The surface we are looking at belongs to L-lactate dehydrogenase. It is a stretch of helix where charged side chains surround an exposed hydrophobic patch, with several loops close by. A three-helix minibinder of 73 residues lies across it.

The target's sequence is: MKIAIIGSGSVGKACAMATVMRGCTREIVLIDRTQPLAKAVATDMQYGAQLSPPVSIYAGDYSDLHGASVIMVTVGVNEKTGGATDRNDPAGRLKLLGTNAAIFREIIPKIVKEAPLASILIVSDPPDPLADVARMVAGHDKVISAGTYLDSLRFRFHIAQHFKVNPADVNALVIGEHGTSSVFLWSGVTIGGRPLAEMLPGDKTSFQKKIEQEVKFANITIIEGNNASQYGIGMVCARIAEIIGRDEQSIIPVGSYHAEYGVTFSLPSVVGSDGINQILQPDMSADEKEALERCAAVLKKSLQGIV

The binder starts as: GVRERFEAGKRRELRAFRDYLVNSKGMSEDDADDYAEDLNEFLNRKYDEIKERTGGDEEAMDESNRKMLSAVV

Predicted structure:
Amino acid sequence: MKIAIIGSGSVGKACAMATVMRGCTREIVLIDRTQPLAKAVATDMQYGAQLSPPVSIYAGDYSDLHGASVIMVTVGVNEKTGGATDRNDPAGRLKLLGTNAAIFREIIPKIVKEAPLASILIVSDPPDPLADVARMVAGHDKVISAGTYLDSLRFRFHIAQHFKVNPADVNALVIGEHGTSSVFLWSGVTIGGRPLAEMLPGDKTSFQKKIEQEVKFANITIIEGNNASQYGIGMVCARIAEIIGRDEQSIIPVGSYHAEYGVTFSLPSVVGSDGINQILQPDMSADEKEALERCAAVLKKSLQGIV
Amino acid sequence: GVRERFEAGKRRELRAFRDYLVNSKGMSEDDADDYAEDLNEFLNRKYDEIKERTGGDEEAMDESNRKMLSAVV
């Protein structure tokens, strides 16, 4: 299997390193507009890759996408910071989607020309509307938004900290947008297979509010101590590529286009070598269904004038 | 003091954030106010954690608070 990573900023580097460590591929090509950056990153990682399953890591150009199974797109404004906004640009928040959409209109045709069968994983922020742009430009449906997978891991992590258990034993999903309108599926949370209601009888409002805040604002916590938010998303992207490459048919919360809603956002999805094979509608409370509909409306507005 | 500088910076960032939610994301004023209050509560909690971690060292607190507020989206 061949994996390509476009963009060698903080997120792209983390994606590459995580992919090396997972040992899920024999070939990784790094592509960046700044060729010396991609070359330096690939060279440095190749030295340490001897401690991982055999892999060739090299810097290339778009012609080296030929035969790639998964292409991670990490390019755009804020790629170095993992989504932090440039405070010295008063329109910075407004420019993120438009600027990155223009970059996507340039690079997605190059990707499809060289690797028409590859799954395209959108990591650039904001990933859901950018995945819509990428899908429309690509003219095919093998486009996956990194979506709410990391948000779901954060959700599991904070629940697990409260109960002092392994996060792997918590089932909890965030769906919808990777953004301000994400939907926390509290009604489906289990700890070791036990419903949350059995673990926390009574008023859960304060508990839920605090956990949602930790998940929603996690990048603020991370940036307070580091210059970028990159490692969590890097590990998520490497895991998605592994699932595709091994044809695992694993169920993960990633983004794809949903005609019923008219947007790309995350629902539990069965993922394998052909990309997303099946969407699983989760059980939702009435309030959660309504929140998901509002999420779709917000995403539709974000796309106006871009597509 | 440190608290006053934090509150001034926080008010500025919360206002910009609320405006972004309403004007750019099309959120209702009420929903944007609720979301900004969630962020306000979170930032206040993190201020307390920074104060405890730094032992109240104002220079260290100012640096951490500045980094935290710069990350508001």
């Amino acid at each position: 299997m061949k994996i390509a990573i476009i963009g060698s900023g903080s997120v792209g580097k983390a994606c590459a390193m995580a992919t090396v460590m997972r040992g899920c591929t024999r070939e990784i090509v790094l592509i960046d507009r700044t060729q010396p950056l991609a070359k330096a990153v690939a060279t440095d990682m190749q030295y340490g890759a001897q401690l991982s399953p055999p892999v060739s890591i090299y810097a290339g150009d778009y012609s080296d996408l030929h035969g790639a199974s998964v292409i991670m797109v990490t390019v755009g404004v804020n790629e170095k910071t993992g989504g932090a906004t440039d405070r010295n640009d008063p329109a910075g928040r407004l420019k993120l989607l438009g600027t990155n959409a223009a970059i996507f209109r340039e690079i997605i045709p190059k990707i499809v020309k060289e690797a028409p069968l590859a799954s395209i994983l959108i990591v650039s922020d904001p990933p859901d509307p950018l995945a819509d742009v990428a899908r429309m430009v690509a003219g095919h449906d093998k486009v996956i938004s990194a979506g709410t997978y990391l948000d779901s891991l954060r959700f599991r992590f904070h629940i697990a900290q409260h109960f002092k258990v392994n996060p792997a034993d918590v089932n909890a999903l965030v769906i919808g947008e990777h953004g301000t309108s994400s939907v926390f599926l509290w009604s489906g949370v289990t700890i070791g297979g036990r419903p949350l209601a059995e673990m926390l009888p009574g008023d859960k409002t304060s508990f839920q509010k605090k956990i949602e805040q930790e998940v929603k604002f996690a990048n603020i916590t991370i940036i307070e101590g580091n210059n970028a938010s990159q490692y969590g998303i890097g590990m998520v992207c490497a895991r998605i590529a592994e699932i595709i490459g091994r044809d695992e048919q694993s169920i993960i919360p990633v983004g794809s286009y949903h005609a019923e809603y008219g947007v790309t956002f995350s629902l539990p999805s069965v993922v394998g070598s052909d990309g997303i094979n099946q969407i699983l509608q989760p059980d939702m409370s009435a309030d959660e269904k309504e929140a998901l509909e509002r999420c779709a409306a917000v995403l539709k507005k974000s796309l106006q004038g871009i597509v | 003091g440190v608290r006053e500088r934090f509150e001034a910076g926080k008010r500025r960032e919360l206002r910009a954030f609320r405006d972004y939610l309403v004007n750019s994301k099309g959120m209702s004023e009420d929903d944007a106010d609720d979301y900004a209050e969630d962020l306000n509560e979170f930032l206040n909690r993190k201020y307390d954690e920074i104060k405890e971690r730094t032992g109240g060292d104002e220079e260290a607190m100012d640096e951490s608070n500045r980094k935290m507020l710069s990350a508001v989206v």

Every structure and effect here comes from computational prediction, judged at the interface, and none has been measured.

At the start, the binder's second helix runs along the target helix that carries Gln213, Glu214, Phe217 and Ile220. Its third helix meets the target's Ile223 and Glu224, and its first reaches the target's Arg87, Arg93, Glu177 and Thr180. Each design is made from the best one so far, which we call the template, and compared with it.

## Design 1: Phe42Gly

With Phe42Gly, predicted binding is far weaker, and the template stays. In the binder's second helix, Phe42 lies against the target's Gln213, Glu214, Phe217 and Ile220. Glycine has no side chain and keeps no lasting contact. The binder's first helix also picks up the target's Pro90 while losing its salt bridge to Arg87. Removing the ring probably empties the middle of the interface, and glycine may loosen the helix too.

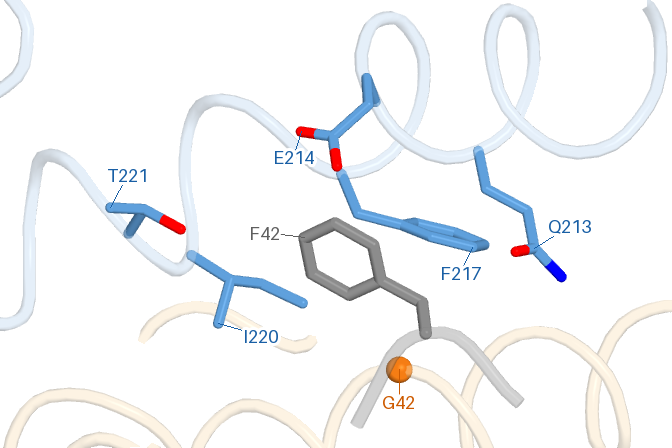
Phe42Gly near the target's Gln213, Glu214, Phe217 and Ile220, with the old side chain in gray, the new residue in orange and the target's residues in blue. Only one of the repeated predictions is pictured each time, with dashes for its possible hydrogen bonds; a bond that most other predictions lack is treated as absent in the text.

## Design 2: Lys46Arg

Lys46Arg leaves predicted binding about the same, so we keep lysine. One turn further along the second helix, Lys46 forms a salt bridge with the target's Glu214. Arginine pairs with the target's Glu224 instead. The position lies within reach of both acids, and trading one partner for the other appears to be an even exchange.

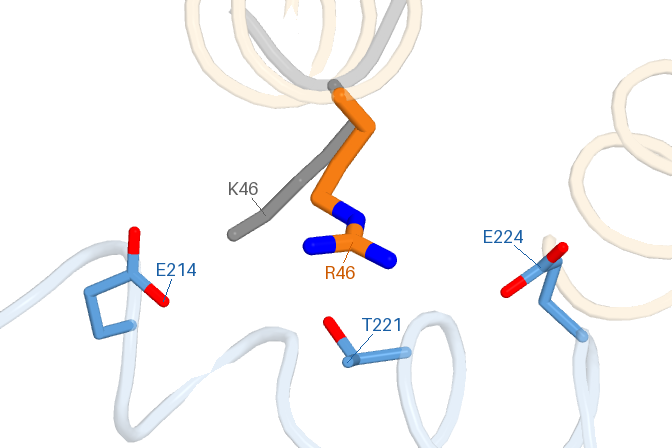
Lys46Arg with the target's Glu214, Thr221 and Glu224.

## Design 3: Met27His

Met27His makes predicted binding stronger, and this design becomes the template. In the loop after the binder's first helix, methionine only grazes the target's Thr180. Histidine hydrogen-bonds to that threonine and rests against the target's Val298. A ring with polar nitrogens plausibly suits a spot that offers both a hydrogen-bond partner and a nonpolar surface. The gain comes even though the binder's Tyr35 loses touch with the target's Lys216 and Phe217, and the binder's Asp38 loses its salt bridge to Lys216.

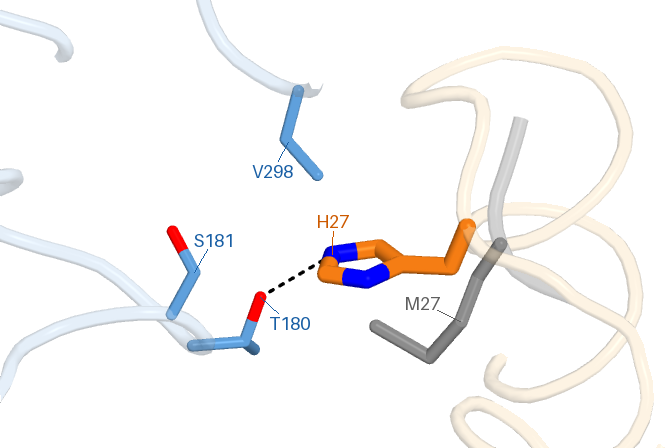
Met27His with the target's Thr180, Ser181 and Val298.

## Design 4: Tyr35Glu

After Tyr35Glu, predicted binding is essentially unchanged, and the edit is set aside. Tyrosine, in the second helix, touches the target's Thr180. Glutamate keeps that contact and adds a salt bridge to the target's Lys216, as does the binder's Asp38. However, the binder's Leu21 comes away from Thr180, and its His27 loses the hydrogen bond there. The gains and losses may simply cancel.

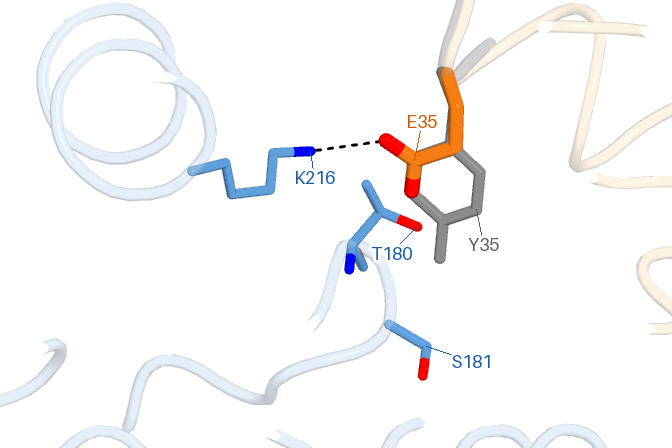
Tyr35Glu with the target's Thr180, Ser181 and Lys216.

## Design 5: Ala16Gln

Ala16Gln makes no real difference to predicted binding, and alanine stays. From the first helix, alanine just brushes the target's Arg93. Glutamine reaches the target's Arg87 as well, but meets both arginines only lightly. Extra length seems to add little when it produces neither a hydrogen bond nor a snug fit.

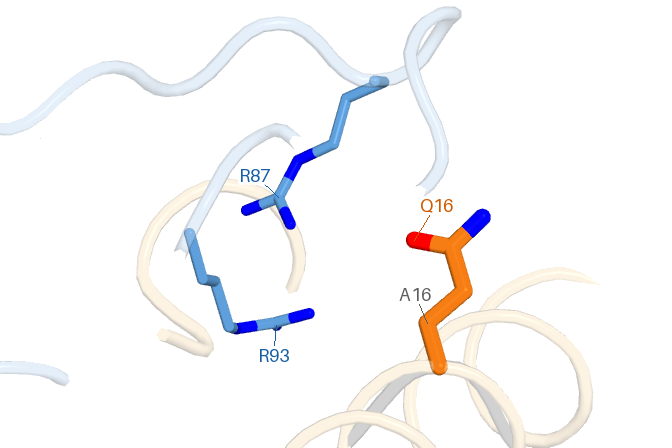
Ala16Gln with the target's Arg87 and Arg93.

## Design 6: Lys25Asp + Asp38Val

With Lys25Asp + Asp38Val, predicted binding is weaker, and neither edit is kept. At the end of the first helix, Lys25 forms a salt bridge with the target's Glu177 and leans on its Val298. Aspartate loses both and puts a negative charge beside Glu177. In the second helix, valine preserves Asp38's contact with the target's Gln213 and Phe217, but cannot make its hydrogen bond to Gln213. The bond from the binder's His27 to the target's Thr180 also disappears. Charge repulsion is a likely contributor, though we cannot divide the cost between the edits.

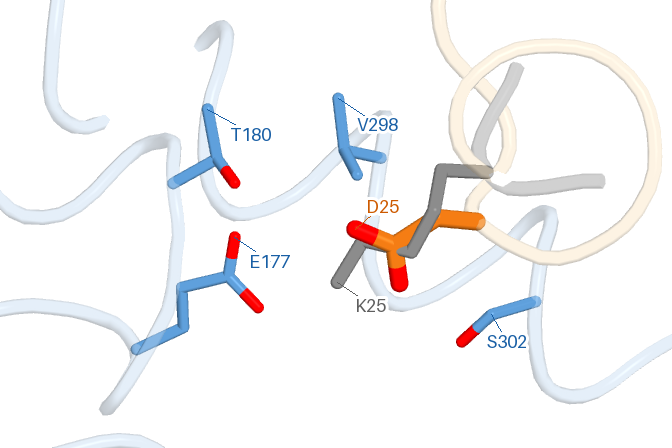
Lys25Asp with the target's Glu177, Thr180, Val298 and Ser302.

## Design 7: Tyr35His

Tyr35His holds predicted binding roughly level, so the template is unchanged. The smaller ring sits against the target's Thr180, just as tyrosine does. Elsewhere, the binder's Glu49 comes near the like-charged Glu214 of the target, with no evident penalty overall. Tyrosine, glutamate and histidine all reach Thr180 and fare alike, which suggests a tolerant position.

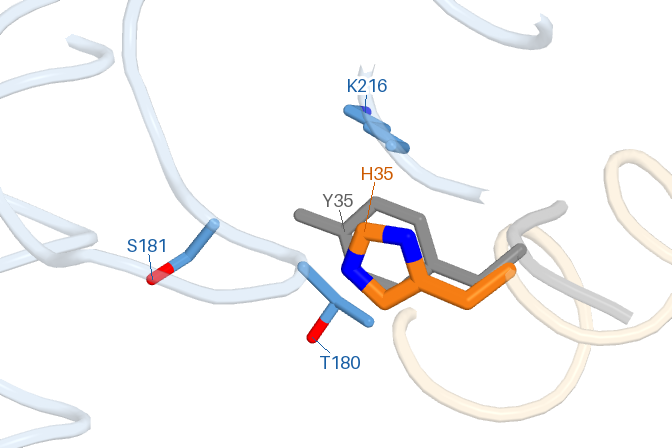
Tyr35His with the target's Thr180, Ser181 and Lys216.

## Design 8: Gly26Phe

For Gly26Phe, predicted binding stays about where it was, and we keep glycine. This loop residue has only a glancing contact with the target's Lys301. Phenylalanine settles against both Lys301 and Ser302, but the binder's neighboring Lys25 loses contact with the target's Val298. A ring on this rather polar surface may gain no more than its neighbor gives up.

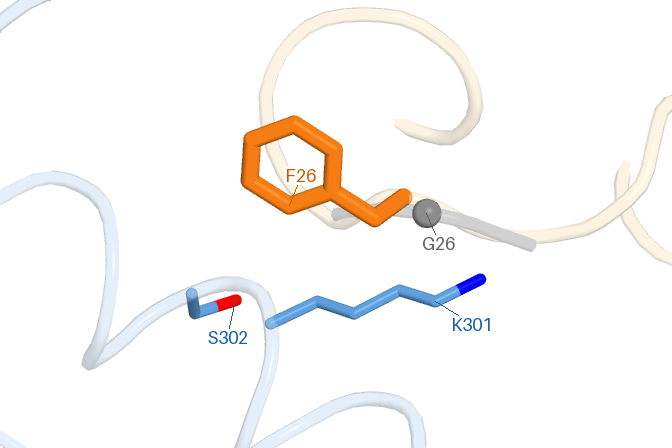
Gly26Phe with the target's Lys301 and Ser302.

## Design 9: Leu69Met + Val73Ile

Leu69Met + Val73Ile gives stronger predicted binding, and both edits enter the template. In the third helix, Leu69 scarcely meets the target's Arg87, whereas methionine hydrogen-bonds to it through the binder's backbone. At the binder's last residue, valine's backbone hydrogen bond to the target's Arg93 gives way to isoleucine nestling against that arginine. The binder's Ser70 also gains a backbone-to-backbone hydrogen bond with the target's Thr85. The whole tail seems to sit better against this loop region, but neither edit is tested alone, so the credit belongs to the pair.

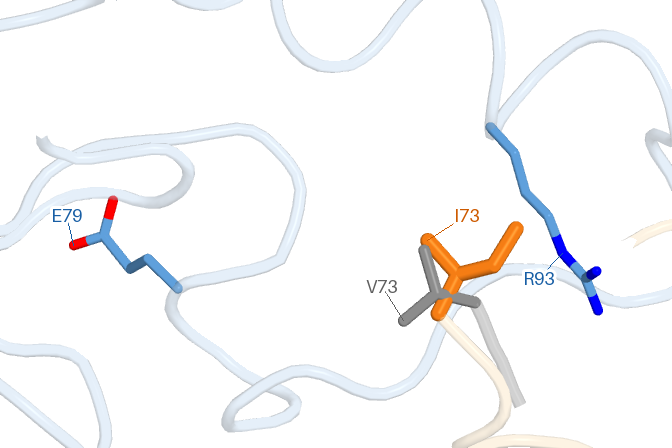
Val73Ile with the target's Glu79 and Arg93.

## Design 10: Phe42Gly

On the current template, Phe42Gly again leaves predicted binding far weaker, and phenylalanine stays. The contacts with the target's Gln213, Glu214, Phe217 and Ile220 vanish as before. This time the binder's Lys46 loses its salt bridge to Glu214, and its Gly26 loses a backbone hydrogen bond to the target's Lys301. A new bond from the binder's Tyr35 to the backbone of the target's Thr180 does not compensate. The same result on two templates argues that this ring anchors the interface.

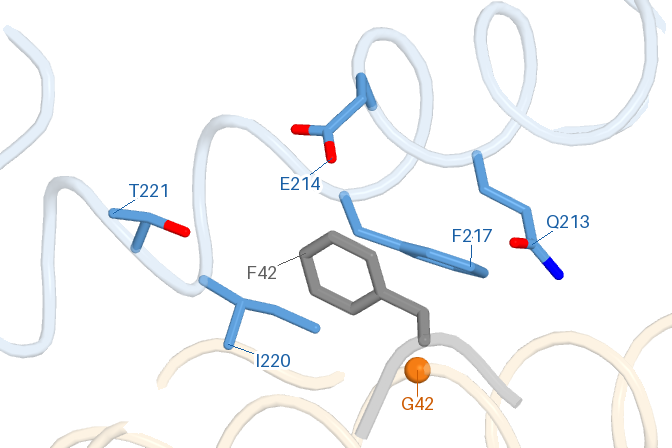
Phe42Gly with the target's Gln213, Glu214, Phe217, Ile220 and Thr221.

## Design 11: Leu43Ser

Predicted binding is weaker with Leu43Ser, which is dropped. Leucine, next to the binder's Phe42, touches the target's Ile220 only lightly, and serine makes no persistent contact. That small loss hardly explains the result, but more distant contacts go too: binder Glu13 with target Arg93, binder Met68 with target Glu224, and binder Ser70 with target Thr85. Leucine may help hold the binder's helices in position, a job that a small polar side chain would do poorly.

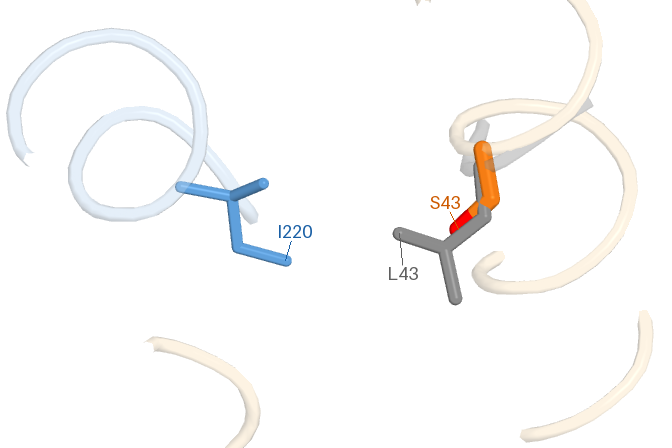
Leu43Ser with the target's Ile220.

## Design 12: Asp31Tyr

Asp31Tyr yields stronger predicted binding and gives us a new template. Early in the second helix, aspartate only skims the target's Arg294. The longer tyrosine makes a hydrogen bond to the backbone of the target's Thr180. The binder's Tyr35 regains contact with the target's Lys216 and Phe217, and the binder's Asp38 recovers its salt bridge to Lys216, although Gly26 loses its bond to the target's Lys301. Reaching the Thr180 loop probably helps seat this end of the helix.

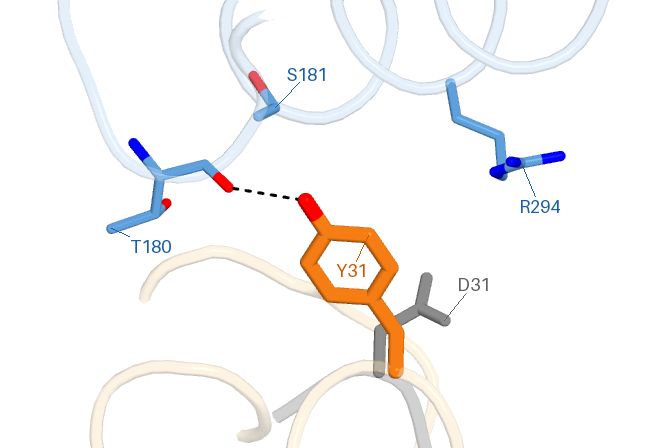
Asp31Tyr with the target's Thr180, Ser181 and Arg294.

## Design 13: Ser70Thr

Ser70Thr brings no appreciable change in predicted binding, so serine remains. In the third helix, serine's backbone hydrogen-bonds to the target's Arg87. Threonine has only faint contacts with Arg87 and the target's Ile223, while the binder's Ser24 gains contact with the target's Leu94. The added methyl group apparently finds little to hold, and the lost bond is either minor or offset.

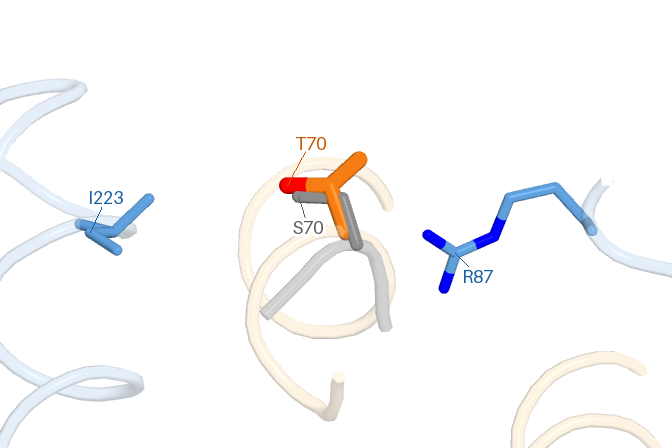
Ser70Thr with the target's Arg87 and Ile223.

## Design 14: Lys25Glu + Ala71Leu

Lys25Glu + Ala71Leu results in weaker predicted binding, and the template stands. Lys25 gives up its salt bridge to the target's Glu177, its contact with Val298 and its hydrogen bond to Ser302, and glutamate bonds to the target's Thr180 instead. In the third helix, Ala71 fits against the target's Ile220 and Ile223, while the bulkier leucine shifts to Ile223 and Glu224. The binder's Lys67 gains hydrogen bonds to the target's backbone there, but its His27, Leu43 and Ile50 lose their contacts with the target's Val298, Ile220 and Glu224, respectively. Charge reversal, crowding or both could be responsible.

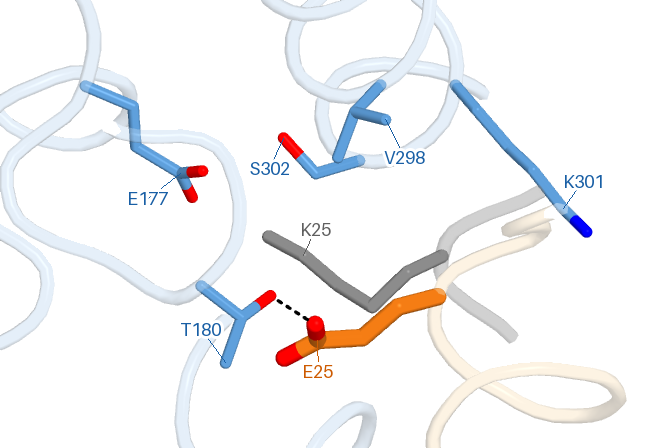
Lys25Glu with the target's Glu177, Thr180, Val298, Lys301 and Ser302.

## What this target asks for

The best design overall is design 12, which carries Met27His + Asp31Tyr + Leu69Met + Val73Ile. Its predicted binding is far stronger than that of the starting binder, and its interface is modelled with confidence.

Its sequence is: GVRERFEAGKRRELRAFRDYLVNSKGHSEDYADDYAEDLNEFLNRKYDEIKERTGGDEEAMDESNRKMMSAVI

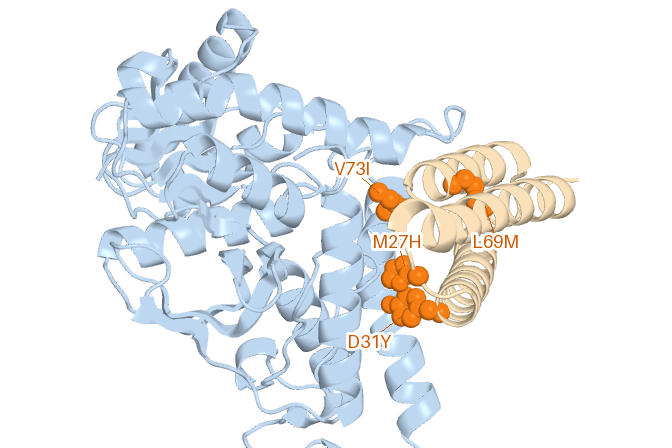
The final complex, with the target in pale blue, the binder in pale orange and the side chains that differ from the start as orange spheres.

The predictions favor a hydrophobic center, with the binder's Phe42 over the target's Phe217 and Ile220, and Leu43 beside it. Around that center, the binder's charges complement the target's: Lys25 faces Glu177, Asp38 faces Lys216, and either lysine or arginine at position 46 finds a glutamate.

At the target's Thr180 loop, they favor rings that can hydrogen-bond, histidine at binder position 27 and tyrosine at 31. Near the target's Arg87 and Arg93, they favor the binder's Met69 and Ile73 as a pair. Binder positions 16, 26, 35 and 70 tolerate the replacements tried, without gaining from them.

The predictions argue most clearly against glycine at binder position 42, and also against serine at 43. An acid at position 25 looks unfavorable too, as do valine at 38 and leucine at 71, though these appear only in paired edits and their separate effects remain uncertain.